Substitutions in a minibinder against an EVE domain-containing protein

The target is an EVE domain-containing protein from Bacteroidota.

Target sequence: MCSMHSGAHNLEHLTKHASLAVGVRRSELREGDVLMLYTRNSVYTARFLGKGRFAVTGGWFDLNTGSPDEIAITGSTWGGKCIHRELVASPGMRVEFGNRVVTSVLQRVVRIPATLLN

Starting binder sequence: MEVEIELNFNGNVILKEKREPDPNFDEEDPDSLFKLQLKIGVELLKEYGKKFDPDGKSDYRIILDKEKLPDGKIRLILIVEFSKGEIIIRITIN

Backbone model:
């Protein structure tokens, strides 16, 4: 069986999870919105800066960069091989950042509109 | 309504075809768009995968994206990056 058949299988897994997902879509974000991404052991905070860029703290970034890092969010994934770019974050999936860091499975996603942060 | 499909490998068009979507397809529903994208992606990768990766051992990365064309049409994009290059599937909703 060729590797593209394995890729189709990974897409089928993504279909199952994405069909049930309630998450934050890229098109819904407004500059200044904050996403709280809850994993089992950590919380990532991602403030949307516009143009696909986020100021991210928490989780891996607290341990490895020492400061908030401006970075892209590539999208939501299940196994790391297939990324749904329009779905920025969804419970039951993982988030991939532009540096290829992938969270553990998200327990909860909260979007705080910028209008509520002023 | 019709769906235009283009399968591209390393800059070369492999397939172009037109289809009618399923009767319950809703181009205004993000989940409906996503399901169409995955259905066509799975179908084409199963059909053509061995042709692009005959030994079946390439590591790969798949990105699912969407764009809005200047004329307002929606294009769904599936990109497969692997050691032998890239496959791009473009699905245009007319």
């Amino acid at each position: 069986m060729c590797s593209m058949h394995s890729g189709a299988h990974n897409l089928e897994h993504l279909t199952k999870h994405a069909s049930l997902a309630v998450g934050v879509r890229r098109s819904e974000l407004r500059e200044g919105d904050v996403l709280m991404l809850y994993t089992r052991n950590s919380v990532y905070t991602a403030r949307f800066l516009g143009k696909g860029r986020f100021a991210v703290t928490g989780g891996w970034f607290d341990l490895n960069t020492g400061s908030p890092d401006e970075i892209a969010i590539t999208g939501s994934t299940w196994g790391g091989k297939c990324i749904h770019r329009e779905l920025v974050a969804s419970p039951g999936m993982r988030v991939e950042f532009g540096n290829r860091v992938v969270t553990s499975v998200l327990q909860r996603v909260v979007r705080i509109p910028a209008t509520l942060l002023n | 309504m019709e769906v235009e499909i283009e399968l591209n490998f390393n800059g070369n068009v492999i397939l172009k075809e037109k289809r009618e979507p399923d009767p319950n397809f809703d181009e205004e529903d993000p989940d409906s768009l996503f399901k169409l994208q995955l259905k066509i992606g799975v179908e084409l990768l199963k059909e053509y995968g061995k042709k692009f990766d005959p030994d079946g051992k390439s590591d790969y990365r798949i990105i699912l994206d969407k764009e809005k064309l200047p004329d307002g049409k929606i294009r769904l994009i599936l990109i497969v990056e692997f050691s032998k290059g890239e496959i791009i599937i473009r699905i245009t909703i007319n």

All structures and binding effects described here are predicted by computation, and none has been measured.

Mutant 1. What does Leu45Val/Gly56Thr/Val80Ile do to the starting binder, the first reference? Prediction: Computed affinity is essentially unchanged, so the reference stays. Binder Val45 rests against target Met4 and Ala8, which leucine only grazed, and Ile80 keeps the contact with target Met4. Binder Thr56 trades a backbone hydrogen bond with target Ser3 for contacts with Met1 and Cys2.

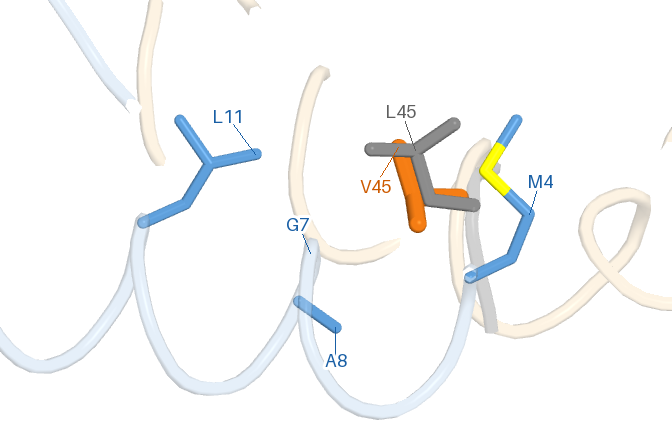
Leu45Val near target Met4, Gly7, Ala8 and Leu11, with the old side chain gray, the new one orange and target residues blue. These views use one predicted model apiece and draw its polar contacts as dashes; the discussion ignores those that don't recur across predictions.

Mutant 2. How does Lys35Arg, in the binder's first helix, fare? Prediction: Modelled affinity holds steady, and the reference is kept. Lysine only brushes target Ser19, and arginine, also positive, finds no lasting partner.

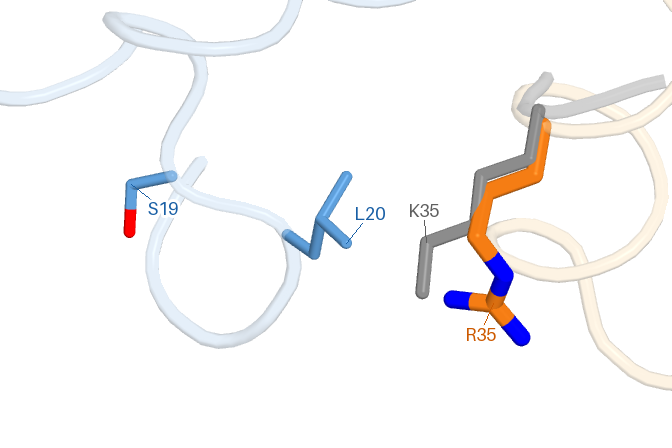
Lys35Arg beside target Ser19 and Leu20.

Mutant 3. What follows from Phe34Tyr/Lys57Tyr/Asp65Pro? Prediction: Expected affinity decreases sharply, and the mutant is dropped. In the reference, binder Phe34 lies against target Leu14, Ala18 and His84, binder Lys57 skims target Ser3, and binder Asp65 forms a salt bridge with target Arg85. Proline removes that charge and may distort the strand, but the mutant cannot be placed reliably, and no single substitution can be blamed.

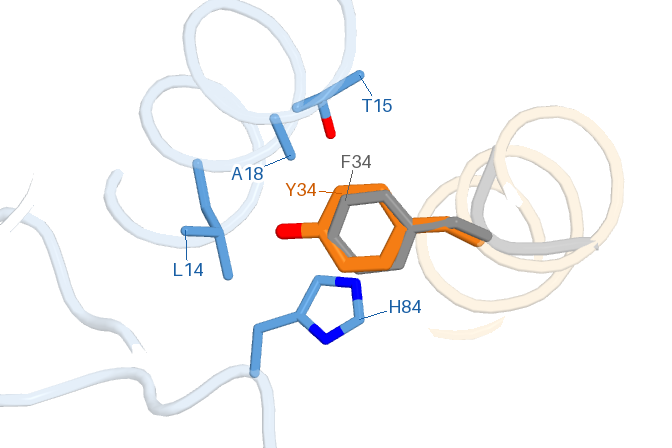
Phe34Tyr overlaid on the reference pose, with target Leu14, Thr15, Ala18 and His84.

Mutant 4. What about Phe34Ser/Asp53Ser/Leu64Ile? Prediction: A large decrease in computed affinity leaves the reference in place. No dependable bound structure emerges, so the cause is uncertain. The substitutions together remove the ring at binder position 34, shorten the side chain that hydrogen-bonds to target Ser3, and reshape one that touches target Leu11.

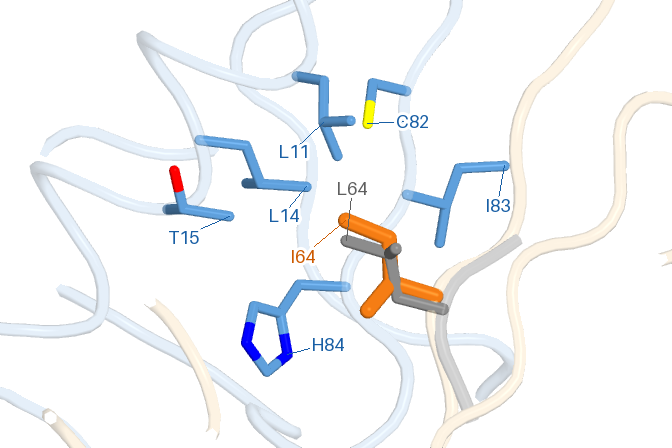
Leu64Ile with target Leu11, Leu14, Thr15, Cys82, Ile83 and His84.

Mutant 5. What happens with Ile62Pro, in the binder's third strand? Prediction: Modelled affinity decreases, and isoleucine stays. Binder Ile62 contacts target Gly7, Leu11 and Cys82, while its backbone pairs with target Lys81 and Ile83. Proline lacks an amide hydrogen and probably interrupts this pairing, although the mutant's placement is uncertain.

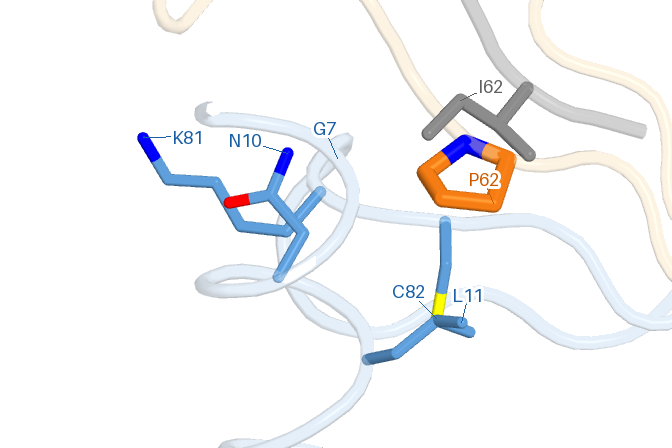
Ile62Pro among target Gly7, Asn10, Leu11, Lys81 and Cys82.

Mutant 6. How does the binder respond to Val42Ala, in its first helix? Prediction: Computed affinity increases, and this mutant becomes the reference. Valine touches target Leu11 and Glu12, whereas alanine sits against Ala8 and Glu12. Binder Phe34 also exchanges target Leu14 for Leu20 and Trp78, suggesting that the smaller side chain lets the helix settle differently.

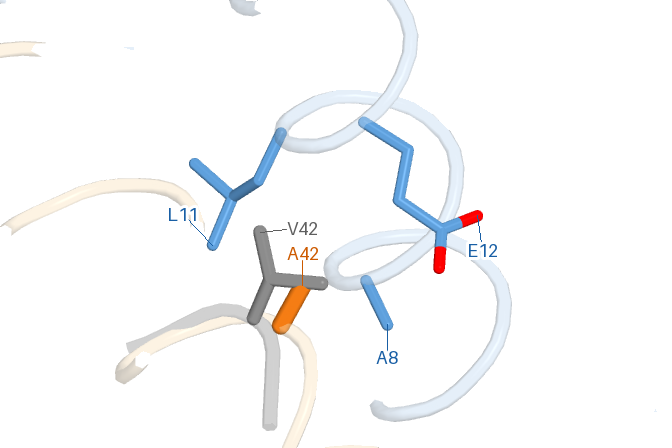
Val42Ala facing target Ala8, Leu11 and Glu12.

Mutant 7. What is the effect of Phe82Ile, in the binder's fourth strand? Prediction: An increase in expected affinity makes this the new reference. Both side chains touch target Met4, so the local contact does not explain the gain. Small adjustments elsewhere may contribute: binder Lys35 reaches target Thr15 and binder Tyr60 reaches target Met4, though other contacts are lost.

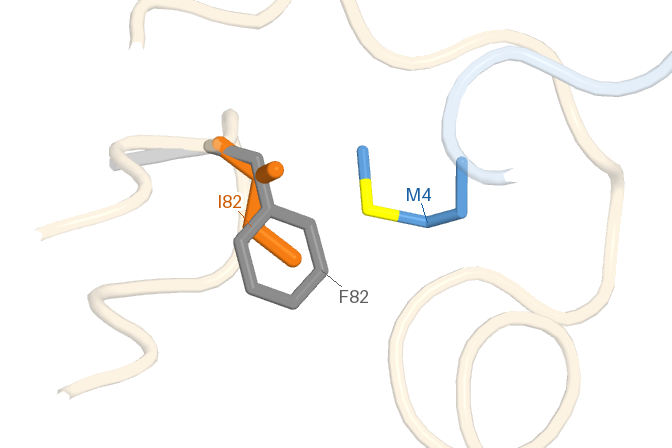
Phe82Ile next to target Met4.

Mutant 8. Does Ile62Thr change anything? Prediction: Modelled affinity decreases, so the substitution is discarded. Threonine preserves the backbone bonds to target Lys81 and Ile83 and the contact with Cys82, but loses Leu11. Strand pairing alone seems insufficient here, and a larger, nonpolar side chain probably suits that leucine better.

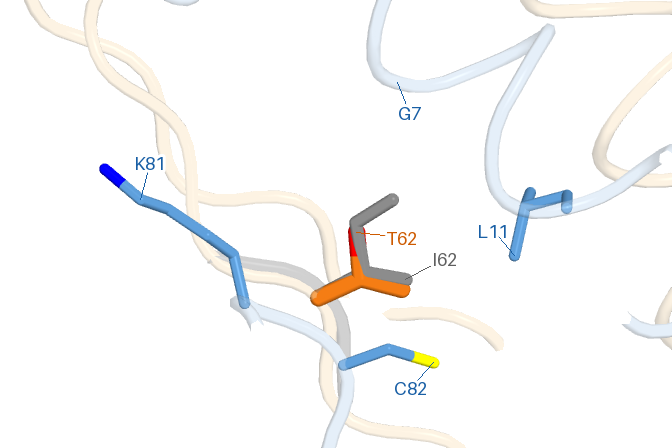
Ile62Thr with target Gly7, Leu11, Lys81 and Cys82.

Mutant 9. What comes of Asp31Val/Phe34Leu/Ile63Leu? Prediction: Computed affinity increases, and all three substitutions enter the reference. Binder Val31 replaces a hydrogen bond to the backbone of target Leu20 with packing against Ala18 and Ser19. Binder Leu34 keeps target Trp78 and His84 while swapping Leu20 for Ala18. Binder Leu63 leans on target Ile83 and Arg85, which isoleucine scarcely reached. Better nonpolar packing is a plausible cause, but the credit cannot be divided.

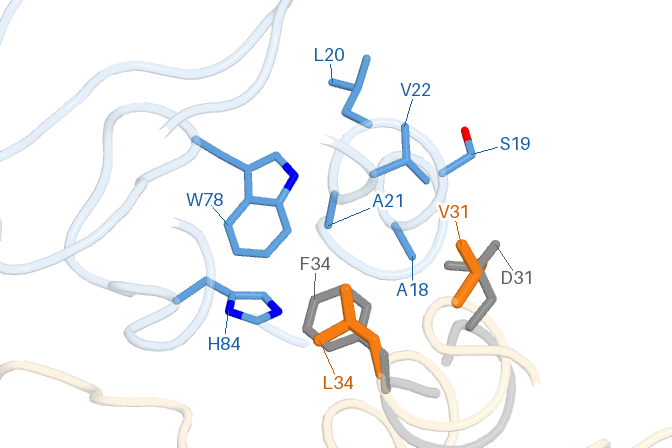
Phe34Leu and Asp31Val near target Ala18, Ser19, Leu20, Trp78 and His84.

Mutant 10. What does Ala42Val, which restores the starting residue, do now? Prediction: Expected affinity decreases steeply, and alanine is retained. Valine again touches target Leu11 in place of Ala8. Binder Leu34 loses target Trp78, and binder Lys46 loses target His5, as though the added bulk disturbs the helix on both sides.

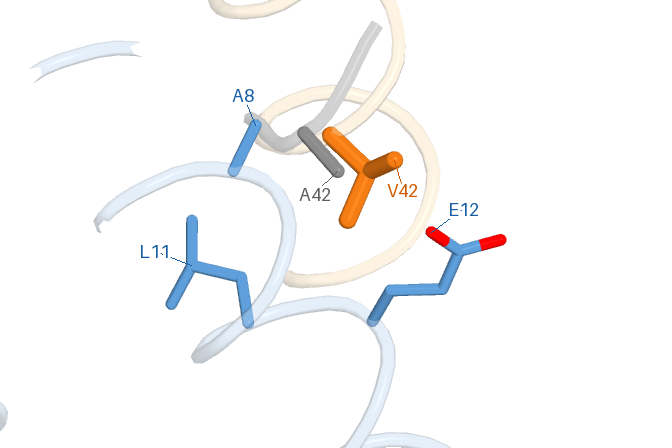
Ala42Val facing target Ala8, Leu11 and Glu12.

Mutant 11. And Ala42Thr? Prediction: The result is a large decrease in modelled affinity, so the reference stands. Threonine keeps target Ala8 and Glu12 and adds a hydrogen bond to the Glu12 backbone, yet the same contacts with target Trp78 and His5 disappear. Threonine and valine both branch at the beta carbon, which points to shape more than polarity.

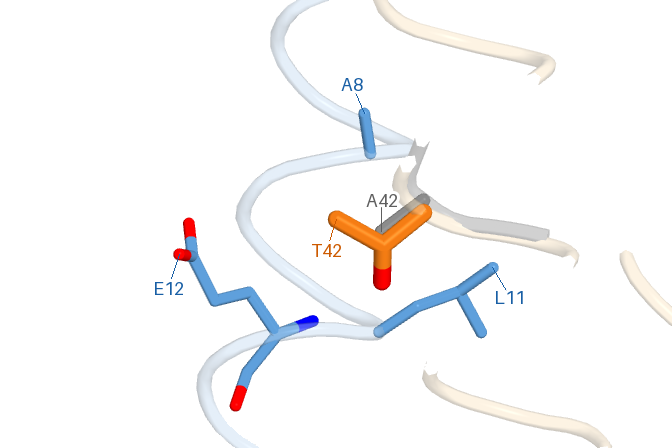
Ala42Thr beside target Ala8, Leu11 and Glu12.

Mutant 12. How does Gly41His/Arg61His/Leu64Arg compare with the reference? Prediction: Computed affinity decreases greatly, and none of the three is kept. The mutant adds bulk near target Leu11, removes the arginine that pairs with target Glu96, and puts a charge where leucine meets target Trp78 and Cys82. Without a trustworthy bound structure, these remain only possible causes.

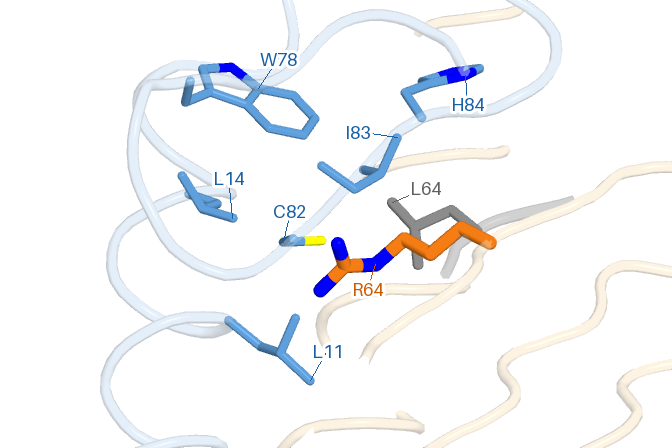
Leu64Arg overlaid on the reference pose, with target Leu11, Leu14, Trp78, Cys82, Ile83 and His84.

Mutant 13. What does Leu64Arg do alone? Prediction: Expected affinity again decreases sharply, and leucine stays. Arginine keeps the backbone pairing and gains a hydrogen bond to target His84 and a salt bridge with Glu86. However, it gives up target Trp78, and binder Leu34 loses both Trp78 and His84. The new polar bonds apparently cannot make up for this packing.

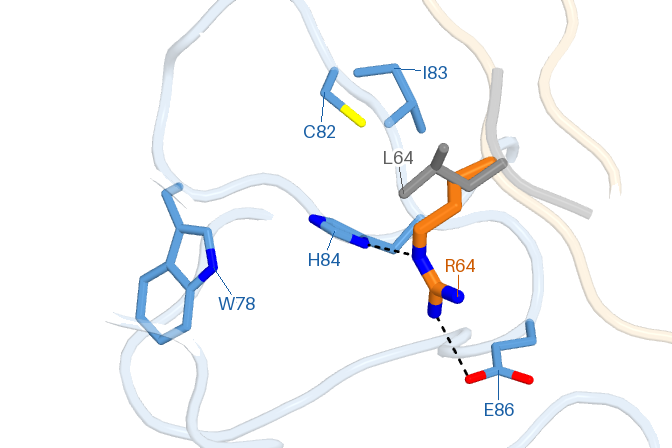
Leu64Arg among target Trp78, Cys82, Ile83, His84 and Glu86.

Mutant 14. What happens with Lys66Asn, farther along the same strand? Prediction: There is no clear change in modelled affinity, and the reference remains. Lysine's salt bridge with target Glu86 gives way to a glancing contact, suggesting that this charge pair contributes little.

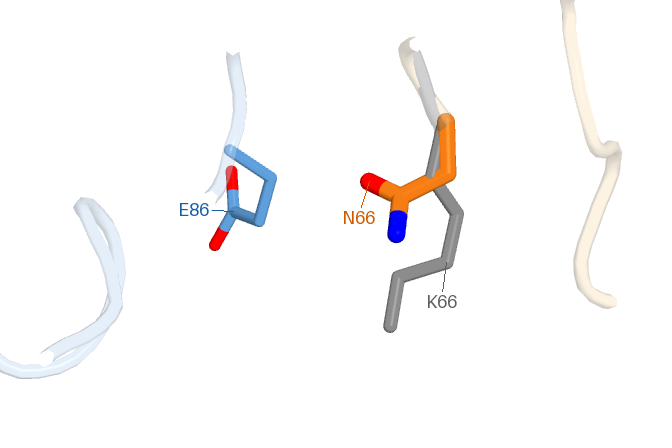
Lys66Asn next to target Glu86.

Mutant 15. How does Leu78Lys, in the binder's fourth strand, fare? Prediction: A steep decrease in computed affinity rules it out. Leucine only grazes target Leu11, and lysine only grazes Met1, but the binder shifts and its Val31 leaves target Ala18 and Ser19 for His17. The leucine may support the binder's own core, where a charge would be costly.

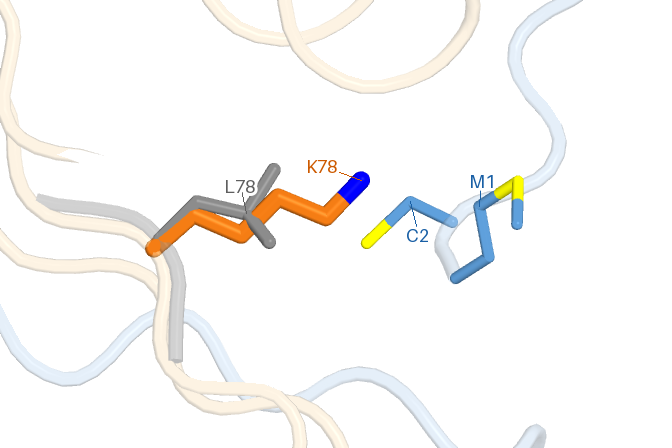
Leu78Lys near target Met1 and Cys2, with the reference binder overlaid on the new pose.

Mutant 16. What is the effect of Leu64Ile by itself? Prediction: Expected affinity decreases, and the reference is unchanged. The backbone bonds to target Ile83 and Arg85 survive, but the side chain moves from target Trp78 and Cys82 to Ile83. As with arginine, binder Leu34 also loses Trp78, so leucine's shape appears to matter as well as its hydrophobicity.

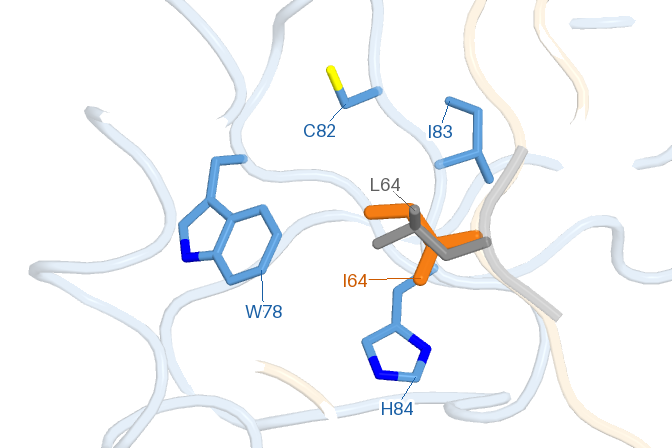
Leu64Ile with target Trp78, Cys82, Ile83 and His84.

Mutant 17. What does Leu45Phe do in the binder's first helix? Prediction: Modelled affinity decreases, so leucine is kept. The ring reaches target Met4, Gly7 and Leu11 in addition to Ala8, but binder Lys46 loses its hydrogen bond to target His5 and its salt bridge with Glu12. The extra bulk may displace these neighboring interactions.

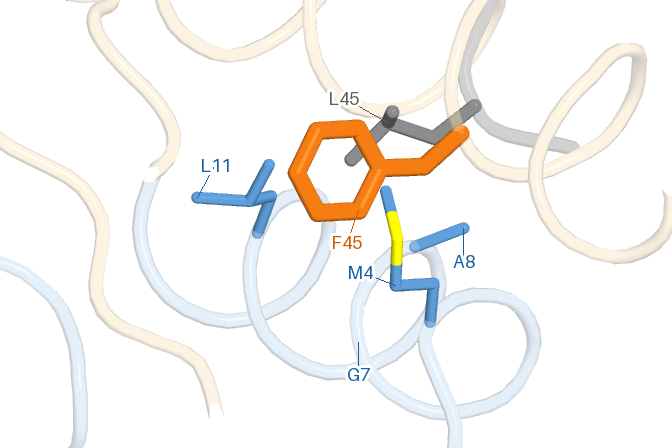
Leu45Phe among target Met4, Gly7, Ala8 and Leu11.

Which design is best overall? Mutant 9, carrying Asp31Val/Phe34Leu/Val42Ala/Ile63Leu/Phe82Ile, shows a large increase in predicted affinity over the start and has a confidently modelled interface.

Final binder sequence: MEVEIELNFNGNVILKEKREPDPNFDEEDPVSLLKLQLKIGAELLKEYGKKFDPDGKSDYRILLDKEKLPDGKIRLILIVEISKGEIIIRITIN

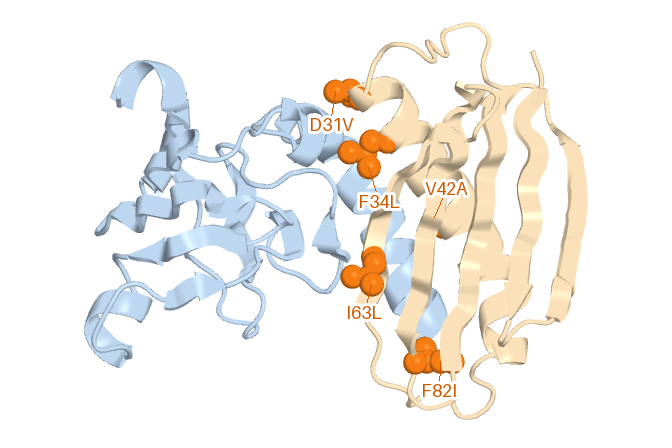
The final complex, with the target pale blue, the binder pale orange and side chains that differ from the start as orange spheres.

What does this target want from a binder? The predictions favor a strand and a helix working together. On the strand, binder Ile62 and Leu64 pair with the backbone of target Lys81, Ile83 and Arg85, while their nonpolar side chains cover target Leu11, Trp78 and Cys82. On the helix, a small alanine at position 42 suits target Ala8 and Glu12. Binder Val31, Leu34 and Leu63 are favored as a nonpolar group, and isoleucine is preferred to phenylalanine at binder position 82, beside target Met4. Binder Lys46, Asp59, Arg61 and Asp65 form salt bridges with target Glu12, Lys81, Glu96 and Arg85, respectively, though none is tested alone.

The predictions disfavor beta-branching at binder position 42, phenylalanine at 45, proline or threonine at 62, arginine or isoleucine at 64, and lysine at 78. Additional hydrogen bonds or salt bridges appear to be a poor trade when the packing around target Trp78 is lost.